Q: The target is the mannose-specific EIIAB component of a Clostridia PTS system, possibly just one domain of it.

Target sequence: MLKIVRLDDRLVHGQLINNWCTYEDVTEIIVVNKEVAENDIRKTFIELSVPEDIKIIFCDTLKALELYEEECEYEDVIMVFGNPFEVLEFIEGGVKIKSLNLGGMSFKKDKEKINTNLYLDDKEIEALKKIADSGVEIEIRILPTDKKTEFFNTLKARRR

Starting minibinder: MTKREKEIKELMKKYVKEFRKKNGFEKSDVPKVLRYVFKQLREELNYYFDDDEFDLLEDLMVEVFEELEKEEQ

Computed backbone of the complex, before any changes:
Amino acid sequence: MLKIVRLDDRLVHGQLINNWCTYEDVTEIIVVNKEVAENDIRKTFIELSVPEDIKIIFCDTLKALELYEEECEYEDVIMVFGNPFEVLEFIEGGVKIKSLNLGGMSFKKDKEKINTNLYLDDKEIEALKKIADSGVEIEIRILPTDKKTEFFNTLKARRR
Amino acid sequence: MTKREKEIKELMKKYVKEFRKKNGFEKSDVPKVLRYVFKQLREELNYYFDDDEFDLLEDLMVEVFEELEKEEQ
């Protein structure tokens, strides 16, 4: 079952993702990022940050659609995306998800600060709006035990 | 670059060279070299790495591979 779809531009950090895997009883992580899928150094470092009993797969969005059909029937899965454009592409490929977890988007010049862990530009916010318009909850939590807050309510409060 | 980052980088170079010397250059694929280096770093430094430290280790390792490639030309 696809348990969590998470957005985090740092992708996988062992302590954070392991907390999510333990909380949701997840045994498999699918990292959906084309650049990382083609980078042996990054893949190996991510693998080393994750406990050995957790299966990890790296792929692009097209392969993620196949893996959704193939793996989520047999495994409890977290999918992690590095940007909202690939999440939108995945959903537009026909997968219906209930919720997207906003884990983190790093500081960059010219990005709007939403909170200490979320910096987004207008294109990223537009993509999140399209994702939400398809019926997906956009929720903010770093850890699974954190209080859930809704992204667009948070955005409205910051912009007043 | 901090003193600690320089020390880690020098250890990384040492362990890459050890692995390549023992296993041959052509069989020293990146995942195998990295697993060896990371295992040795954990044992030598005797502490855990948090998520931010893993990002730093990745950056340093890229630099190490680039520098070693220049030394071998």
């Amino acid at each position: 079952m696809l348990k969590i779809v998470r957005l985090d531009d740092r992708l996988v950090h062992g302590q954070l993702i392991n907390n999510w895997c333990t909380y949701e009883d997840v045994t498999e992580i699918i990292v959906v990022n084309k650049e990382v899928a083609e980078n042996d150094i990054r893949k190996t470092f991510i693998e080393l940050s994750v406990p050995e009993d957790i299966k990890i797969i790296f792929c692009d969005t097209l392969k993620a659609l196949e893996l959704y059909e193939e793996e989520c029937e047999y495994e409890d899965v977290i999918m992690v995306f590095g940007n909202p454009f690939e999440v939108l592409e995945f959903i537009e490929g026909g997968v219906k998800i209930k919720s997207l977890n906003l884990g983190g988007m790093s500081f960059k010049k010219d990005k709007e600060k939403i909170n200490t862990n979320l910096y987004l530009d207008d294109k990223e916010i537009e993509a999140l709006k399209k994702i939400a318009d398809s019926g997906v909850e956009i929720e903010i939590r770093i850890l699974p035990t954190d209080k859930k807050t809704e992204f667009f309510n948070t955005l409205k409060a910051r912009r007043r | 670059m901090t003193k600690r980052e320089k020390e880690i980088k020098e250890l990384m170079k040492k362990y890459v060279k050890e692995f390549r010397k023992k296993n041959g250059f052509e069989k020293s694929d990146v995942p195998k070299v990295l697993r060896y280096v990371f295992k040795q770093l954990r044992e030598e430094l005797n502490y855990y790495f948090d998520d931010d430290e893993f990002d730093l280790l990745e950056d340093l390792m890229v630099e190490v591979f680039e520098e070693l490639e220049k030394e071998e030309q």

A: All structures and binding effects here are computational predictions, not experimental measurements.

Q: How does E58N, in the binder's third helix, look for binding?

A: Poor; predicted binding deteriorates. E58 forms a salt bridge with the target's R42 and lies against its F45. Asparagine is shorter and uncharged, but this design yields no reliable bound structure, so the cause is uncertain. The starting design remains the reference.

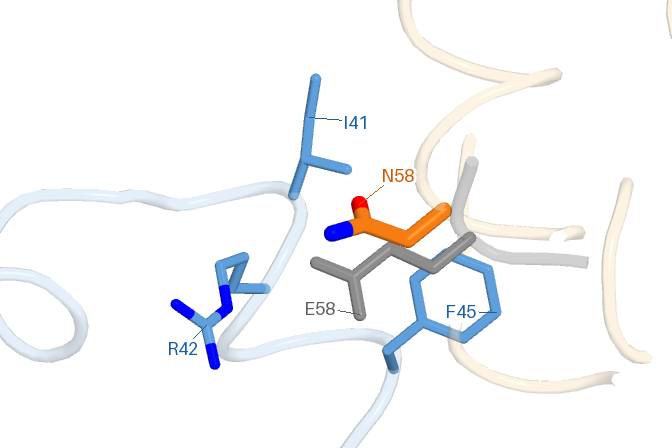
E58N beside the target's I41, R42 and F45, with the old side chain gray, the new one orange and target residues blue. Each close-up shows one of several predicted models, with close polar atoms joined by dashes; some don't hold up in repeat predictions, and the text doesn't count them.

Q: Is the L34I variant, changed in the second helix, a weaker or stronger partner for the target?

A: Much stronger, the predictions say. Both side chains meet the target's I41, T44 and F45, and the binder's P31 now also reaches the target's D40. Isoleucine branches closer to the backbone, which may fit this largely nonpolar patch more snugly. L34I joins the reference.

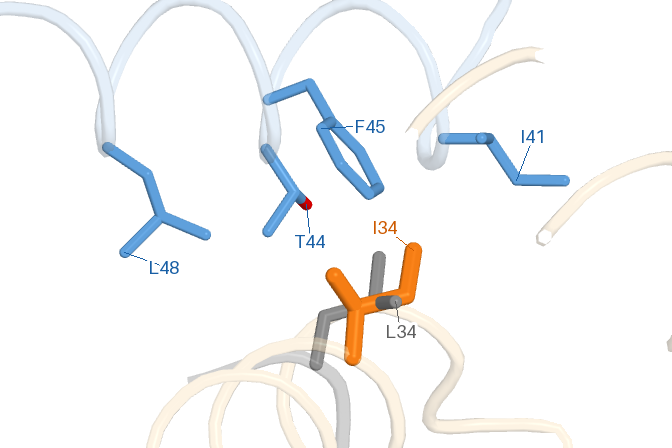
L34I with the target's I41, T44, F45 and L48.

Q: Is E58I with M61F a gain-of-affinity combination?

A: No, it sharply reduces predicted affinity. Both positions still touch the target's F45, but position 58 loses R42. The binder's V30, L57 and V62 lose contact with the target's D40, F45 and I41, respectively, while its P31 gains T44. The new shapes may disturb the packing, though neither mutation can be blamed alone.

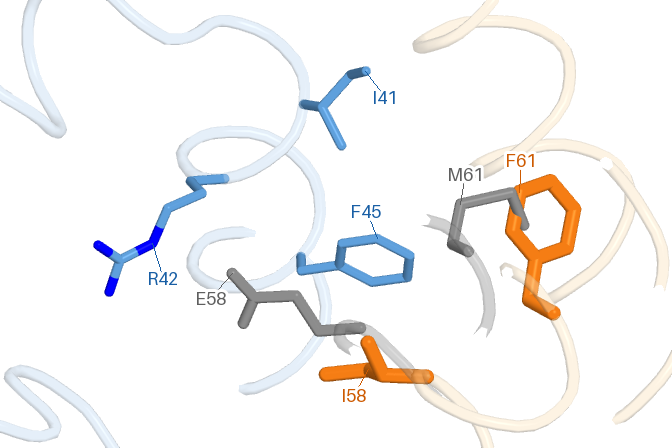
E58I and M61F with the target's I41, R42 and F45.

Q: How does D51Q, in the third helix, look for binding?

A: Unremarkable, with predicted binding about unchanged. D51 touches the target's H13 and Q15 and hydrogen-bonds to the backbone of G14 and Q15. Glutamine instead rests against G14 and bonds to the backbone of S49, and the binder's V30 loses the target's D40. One polar arrangement seems to substitute for another. The reference keeps D51.

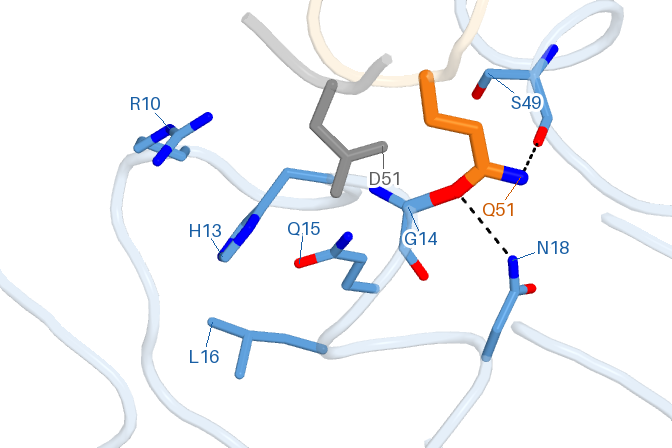
D51Q with nearby target residues, including H13, G14, Q15 and S49.

Q: Is the R35M and L57F variant a weaker or stronger partner?

A: Far weaker, by prediction. In the reference, R35 touches the target's T44 and pairs with its E47, while L57 meets its F45. Methionine cannot make that salt bridge and phenylalanine needs more room, but with no dependable model of the complex, both explanations are tentative.

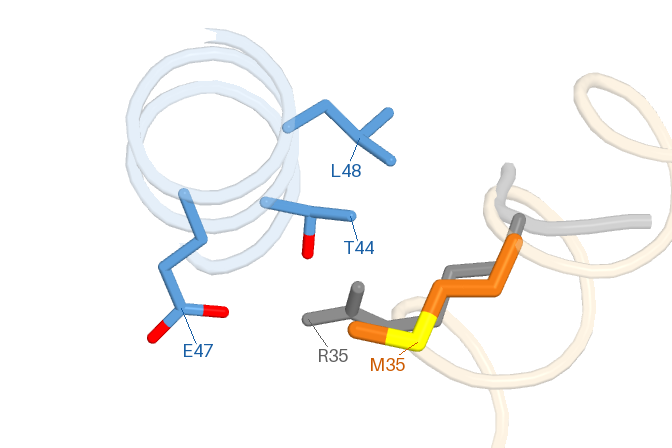
R35M with the target's T44, E47 and L48.

Q: Is R35F alone a gain-of-affinity mutation?

A: No, it reduces computed affinity. The ring touches the target's T44 and L48, but the salt bridge to E47 disappears. The binder's V30, P31 and D51 also lose contact with the target's I41, D40 and Q15, respectively. Nonpolar contact apparently cannot replace a positive charge here, and R35 stays.

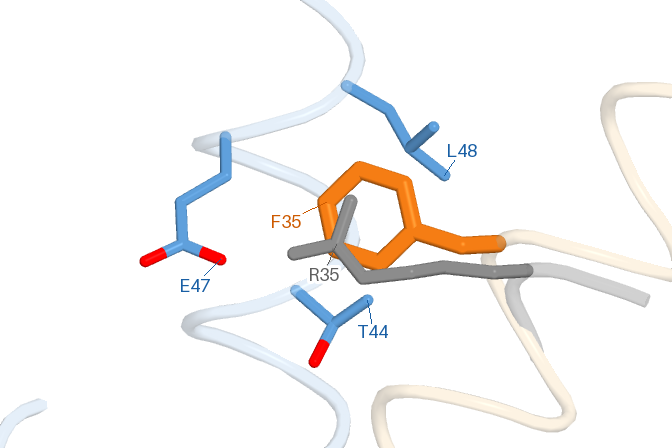
R35F with the target's T44, E47 and L48.

Q: How does P31H with L57I look for binding?

A: Very poor; modelled binding deteriorates sharply. P31, in the second helix, sits against the target's D40, whereas histidine only grazes its T44. Position 57, in the third helix, contacts the target's F45 either way. The lost D40 contact may matter, but the two mutations cannot be separated.

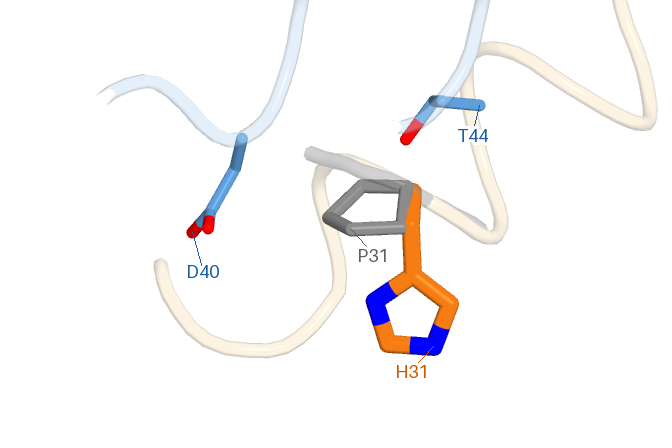
P31H with the target's D40 and T44.

Q: Is the D51T variant a weaker or stronger partner?

A: Apparently neither, in the predictions. Threonine trades aspartate's backbone hydrogen bonds at the target's G14 and Q15 for a bond at S49, and touches H13, G14 and S49. The binder's D52 picks up the G14 backbone, while its V30 loses the target's D40. As with glutamine, alternative polar contacts seem to compensate. D51 stays.

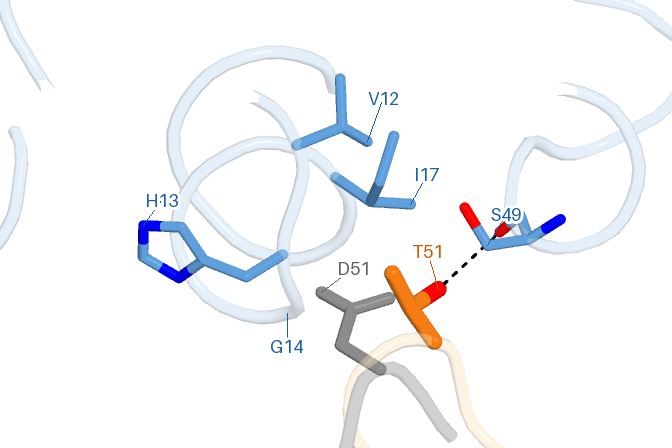
D51T with the target's V12, H13, G14, I17 and S49, with the old binder laid onto the new pose.

Q: Is D52E, next along the third helix, a gain-of-affinity mutation?

A: No, expected affinity is about unchanged. In the current reference, D52 only brushes the target's R10. The longer glutamate finds no lasting partner, and the binder's V30 loses the target's I41. There was probably little to lose at position 52, and the mutation is not kept.

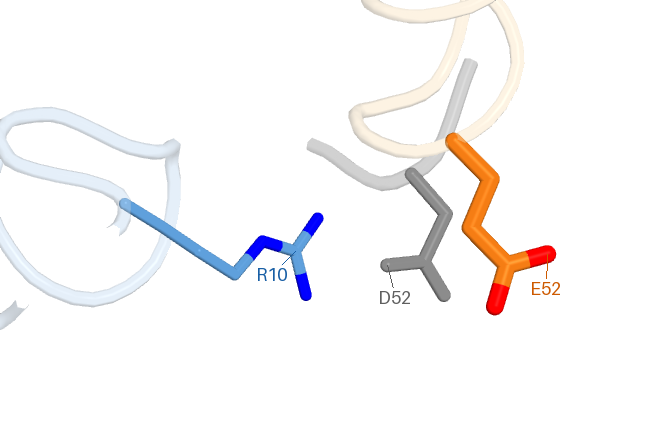
D52E with the target's R10.

Q: How does F38M, in the second helix, look for binding?

A: Promising: predicted binding improves. Phenylalanine contacts the target's L48, while methionine reaches both L48 and F45. A flexible nonpolar chain can plausibly follow this surface better than a rigid ring. The reference now carries L34I and F38M.

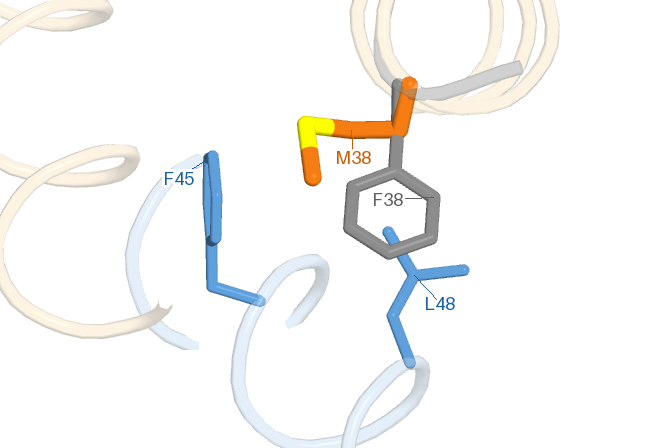
F38M with the target's F45 and L48.

Q: Is the P31E and D50G variant a weaker or stronger partner?

A: Weaker, the modelling suggests. E31 gives up proline's contact with the target's D40 and brings a negative charge near its E47. In the binder's loop, D50 skims the target's Q15, while glycine makes no stable contact. The binder's D51 also loses its bond to the target's G14 backbone, and its F54 leaves F45. Repulsion, a looser loop or both could be responsible.

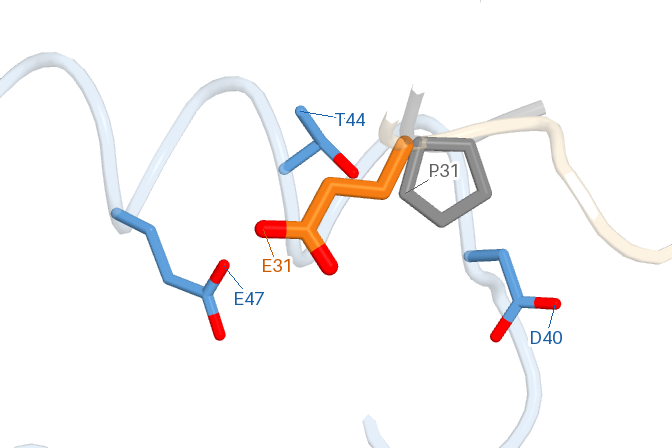
P31E with the target's D40, T44 and E47.

Q: Is E58R a gain-of-affinity mutation?

A: No, predicted affinity is roughly unchanged. Arginine replaces the salt bridge to the target's R42 with a nearby like charge, yet still lies against R42 and F45. That suggests the bridge is dispensable. Glutamate and arginine both offer a longer carbon stretch for packing than asparagine does, which may matter more. The reference keeps E58.

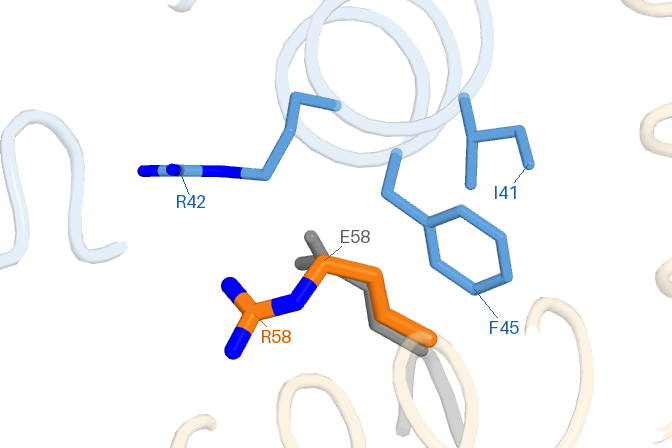
E58R with the target's I41, R42 and F45.

Q: How does D55E with E58P, both in the third helix, look for binding?

A: Promising: computed binding improves. E55 keeps aspartate's salt bridge to the target's R10 and adds packing against it. P58 drops the target's R42 but retains F45, and the binder's D51 loses its bond to the target's G14 backbone. Proline often disrupts helices, yet its nonpolar ring may suit this spot. This design alone cannot assign the credit, and both mutations enter the reference.

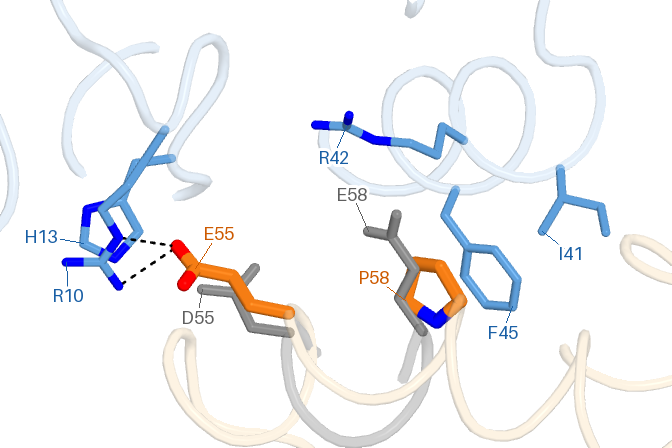
D55E and E58P with the target's R10, H13, I41, R42 and F45.

Q: Is the E55D variant, which restores aspartate, a weaker or stronger partner?

A: Neither, according to the predictions. Aspartate keeps the salt bridge to the target's R10 and loses only the extra packing. Since P58 is still present, this points to proline as the main source of the preceding gain. The reference retains E55.

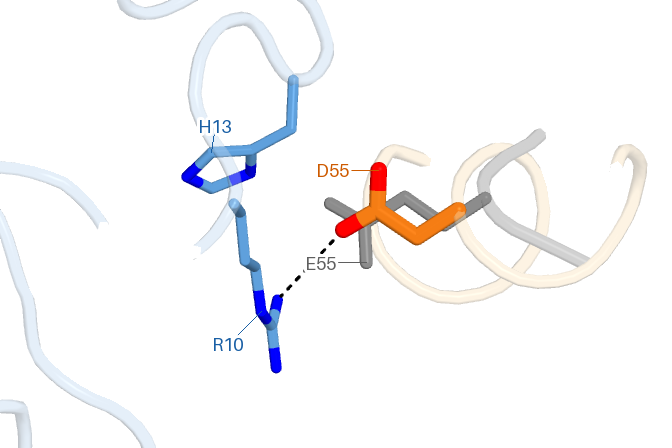
E55D with the target's R10 and H13.

Q: Is V30T with L57F a gain-of-affinity combination?

A: No, it lowers modelled affinity. V30, in the second helix, rests on the target's I41, whereas the more polar threonine makes only glancing contact with D40 and I41. F57 meets the target's F45, as leucine does. Lost nonpolar packing or added bulk could explain it. Every design changing L57 has fared worse, but always with another mutation present.

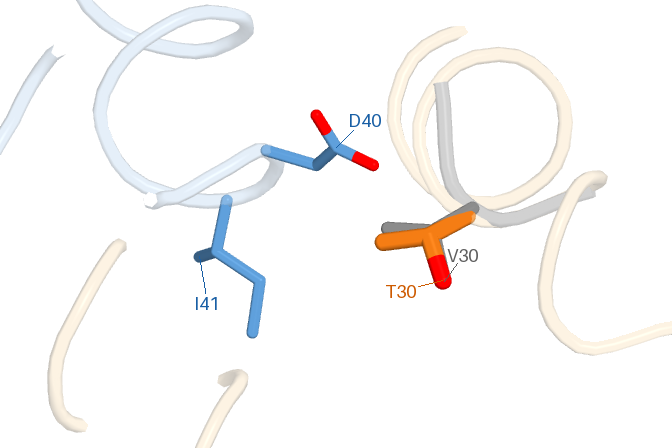
V30T with the target's D40 and I41.

Q: How does E55Q look for binding?

A: Unremarkable; predicted binding holds about level. Neutral glutamine loses the salt bridge and just brushes the target's R10, V12 and H13, while the binder's D51 regains its bond to the target's G14 backbone. Either that compensates or the bridge contributes little. E55 stays.

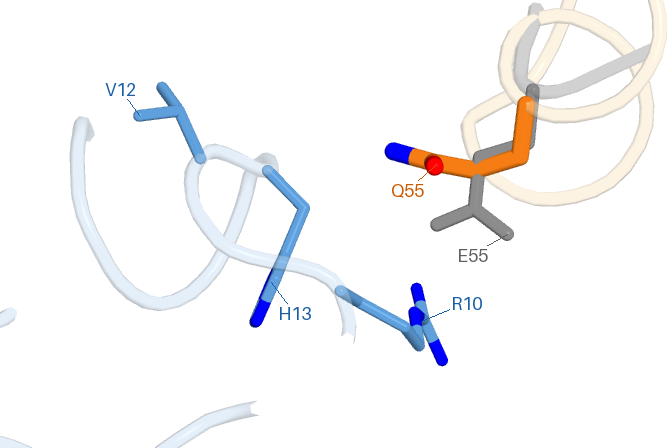
E55Q with the target's R10, V12 and H13.

Q: Is the P31S variant a weaker or stronger partner?

A: Apparently neither, as modelled. Serine exchanges proline's contact with the target's D40 for a hydrogen bond to its T44, seemingly an even trade. So proline is not essential here, although the reference keeps it.

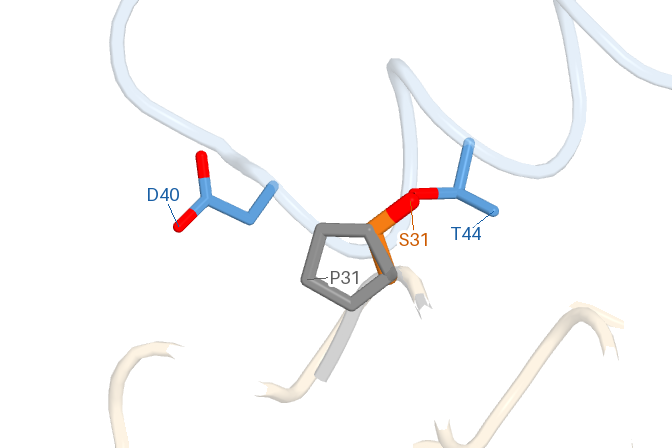
P31S with the target's D40 and T44.

Q: Is P58S a gain-of-affinity mutation?

A: No, it greatly reduces predicted affinity. Serine still touches the target's F45, and the binder's D51 and D52 even gain contacts with the target's G14 and H13, so the contacts do not explain the drop. Like asparagine, serine is short and polar, and may cover F45 poorly. Proline's constraint on the backbone could also matter. P58 stays.

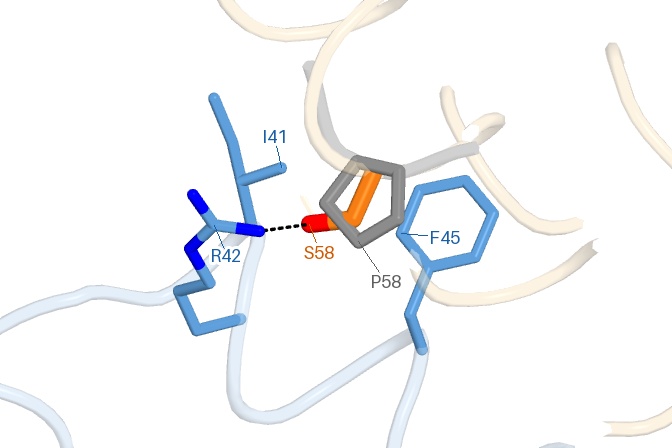
P58S with the target's I41, R42 and F45.

Q: Which design is best overall?

A: The one carrying L34I, F38M, D55E and E58P. It is predicted to bind far better than the start, and its interface is modelled with confidence.

Final sequence: MTKREKEIKELMKKYVKEFRKKNGFEKSDVPKVIRYVMKQLREELNYYFDDDEFELLPDLMVEVFEELEKEEQ

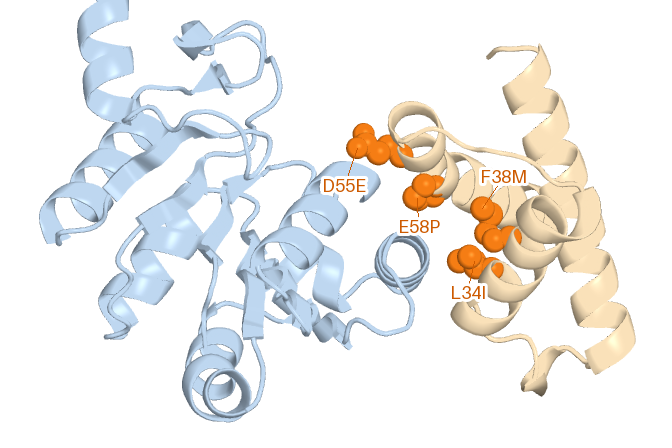
The final complex, with the target pale blue, the binder pale orange and side chains that differ from the start as orange spheres.

Q: What does this target want from a binder?

A: The predictions favor well-fitted nonpolar side chains over the target's helical patch of I41, T44, F45 and L48. The binder covers it with V30, I34 and M38 from its second helix, and F54, L57, P58, M61, V62 and F65 from its third. Shape appears to count for more than size: isoleucine is preferred to leucine at 34, methionine to phenylalanine at 38, and proline does best at 58.

Around that core, they favor arginine at binder position 35, facing the target's E47. The polar edge near the target's R10 and H13 to Q15 is more forgiving. Binder position 51 accepts aspartate, glutamine or threonine, 52 either acid, and 55 either acid or glutamine. Position 31 takes proline or serine.

They argue against short polar residues at 58 and against trading R35 for a nonpolar side chain. Evidence from paired mutations also suggests caution with threonine at 30, histidine or glutamate at 31, glycine at 50, replacing L57, and combining isoleucine at 58 with phenylalanine at 61.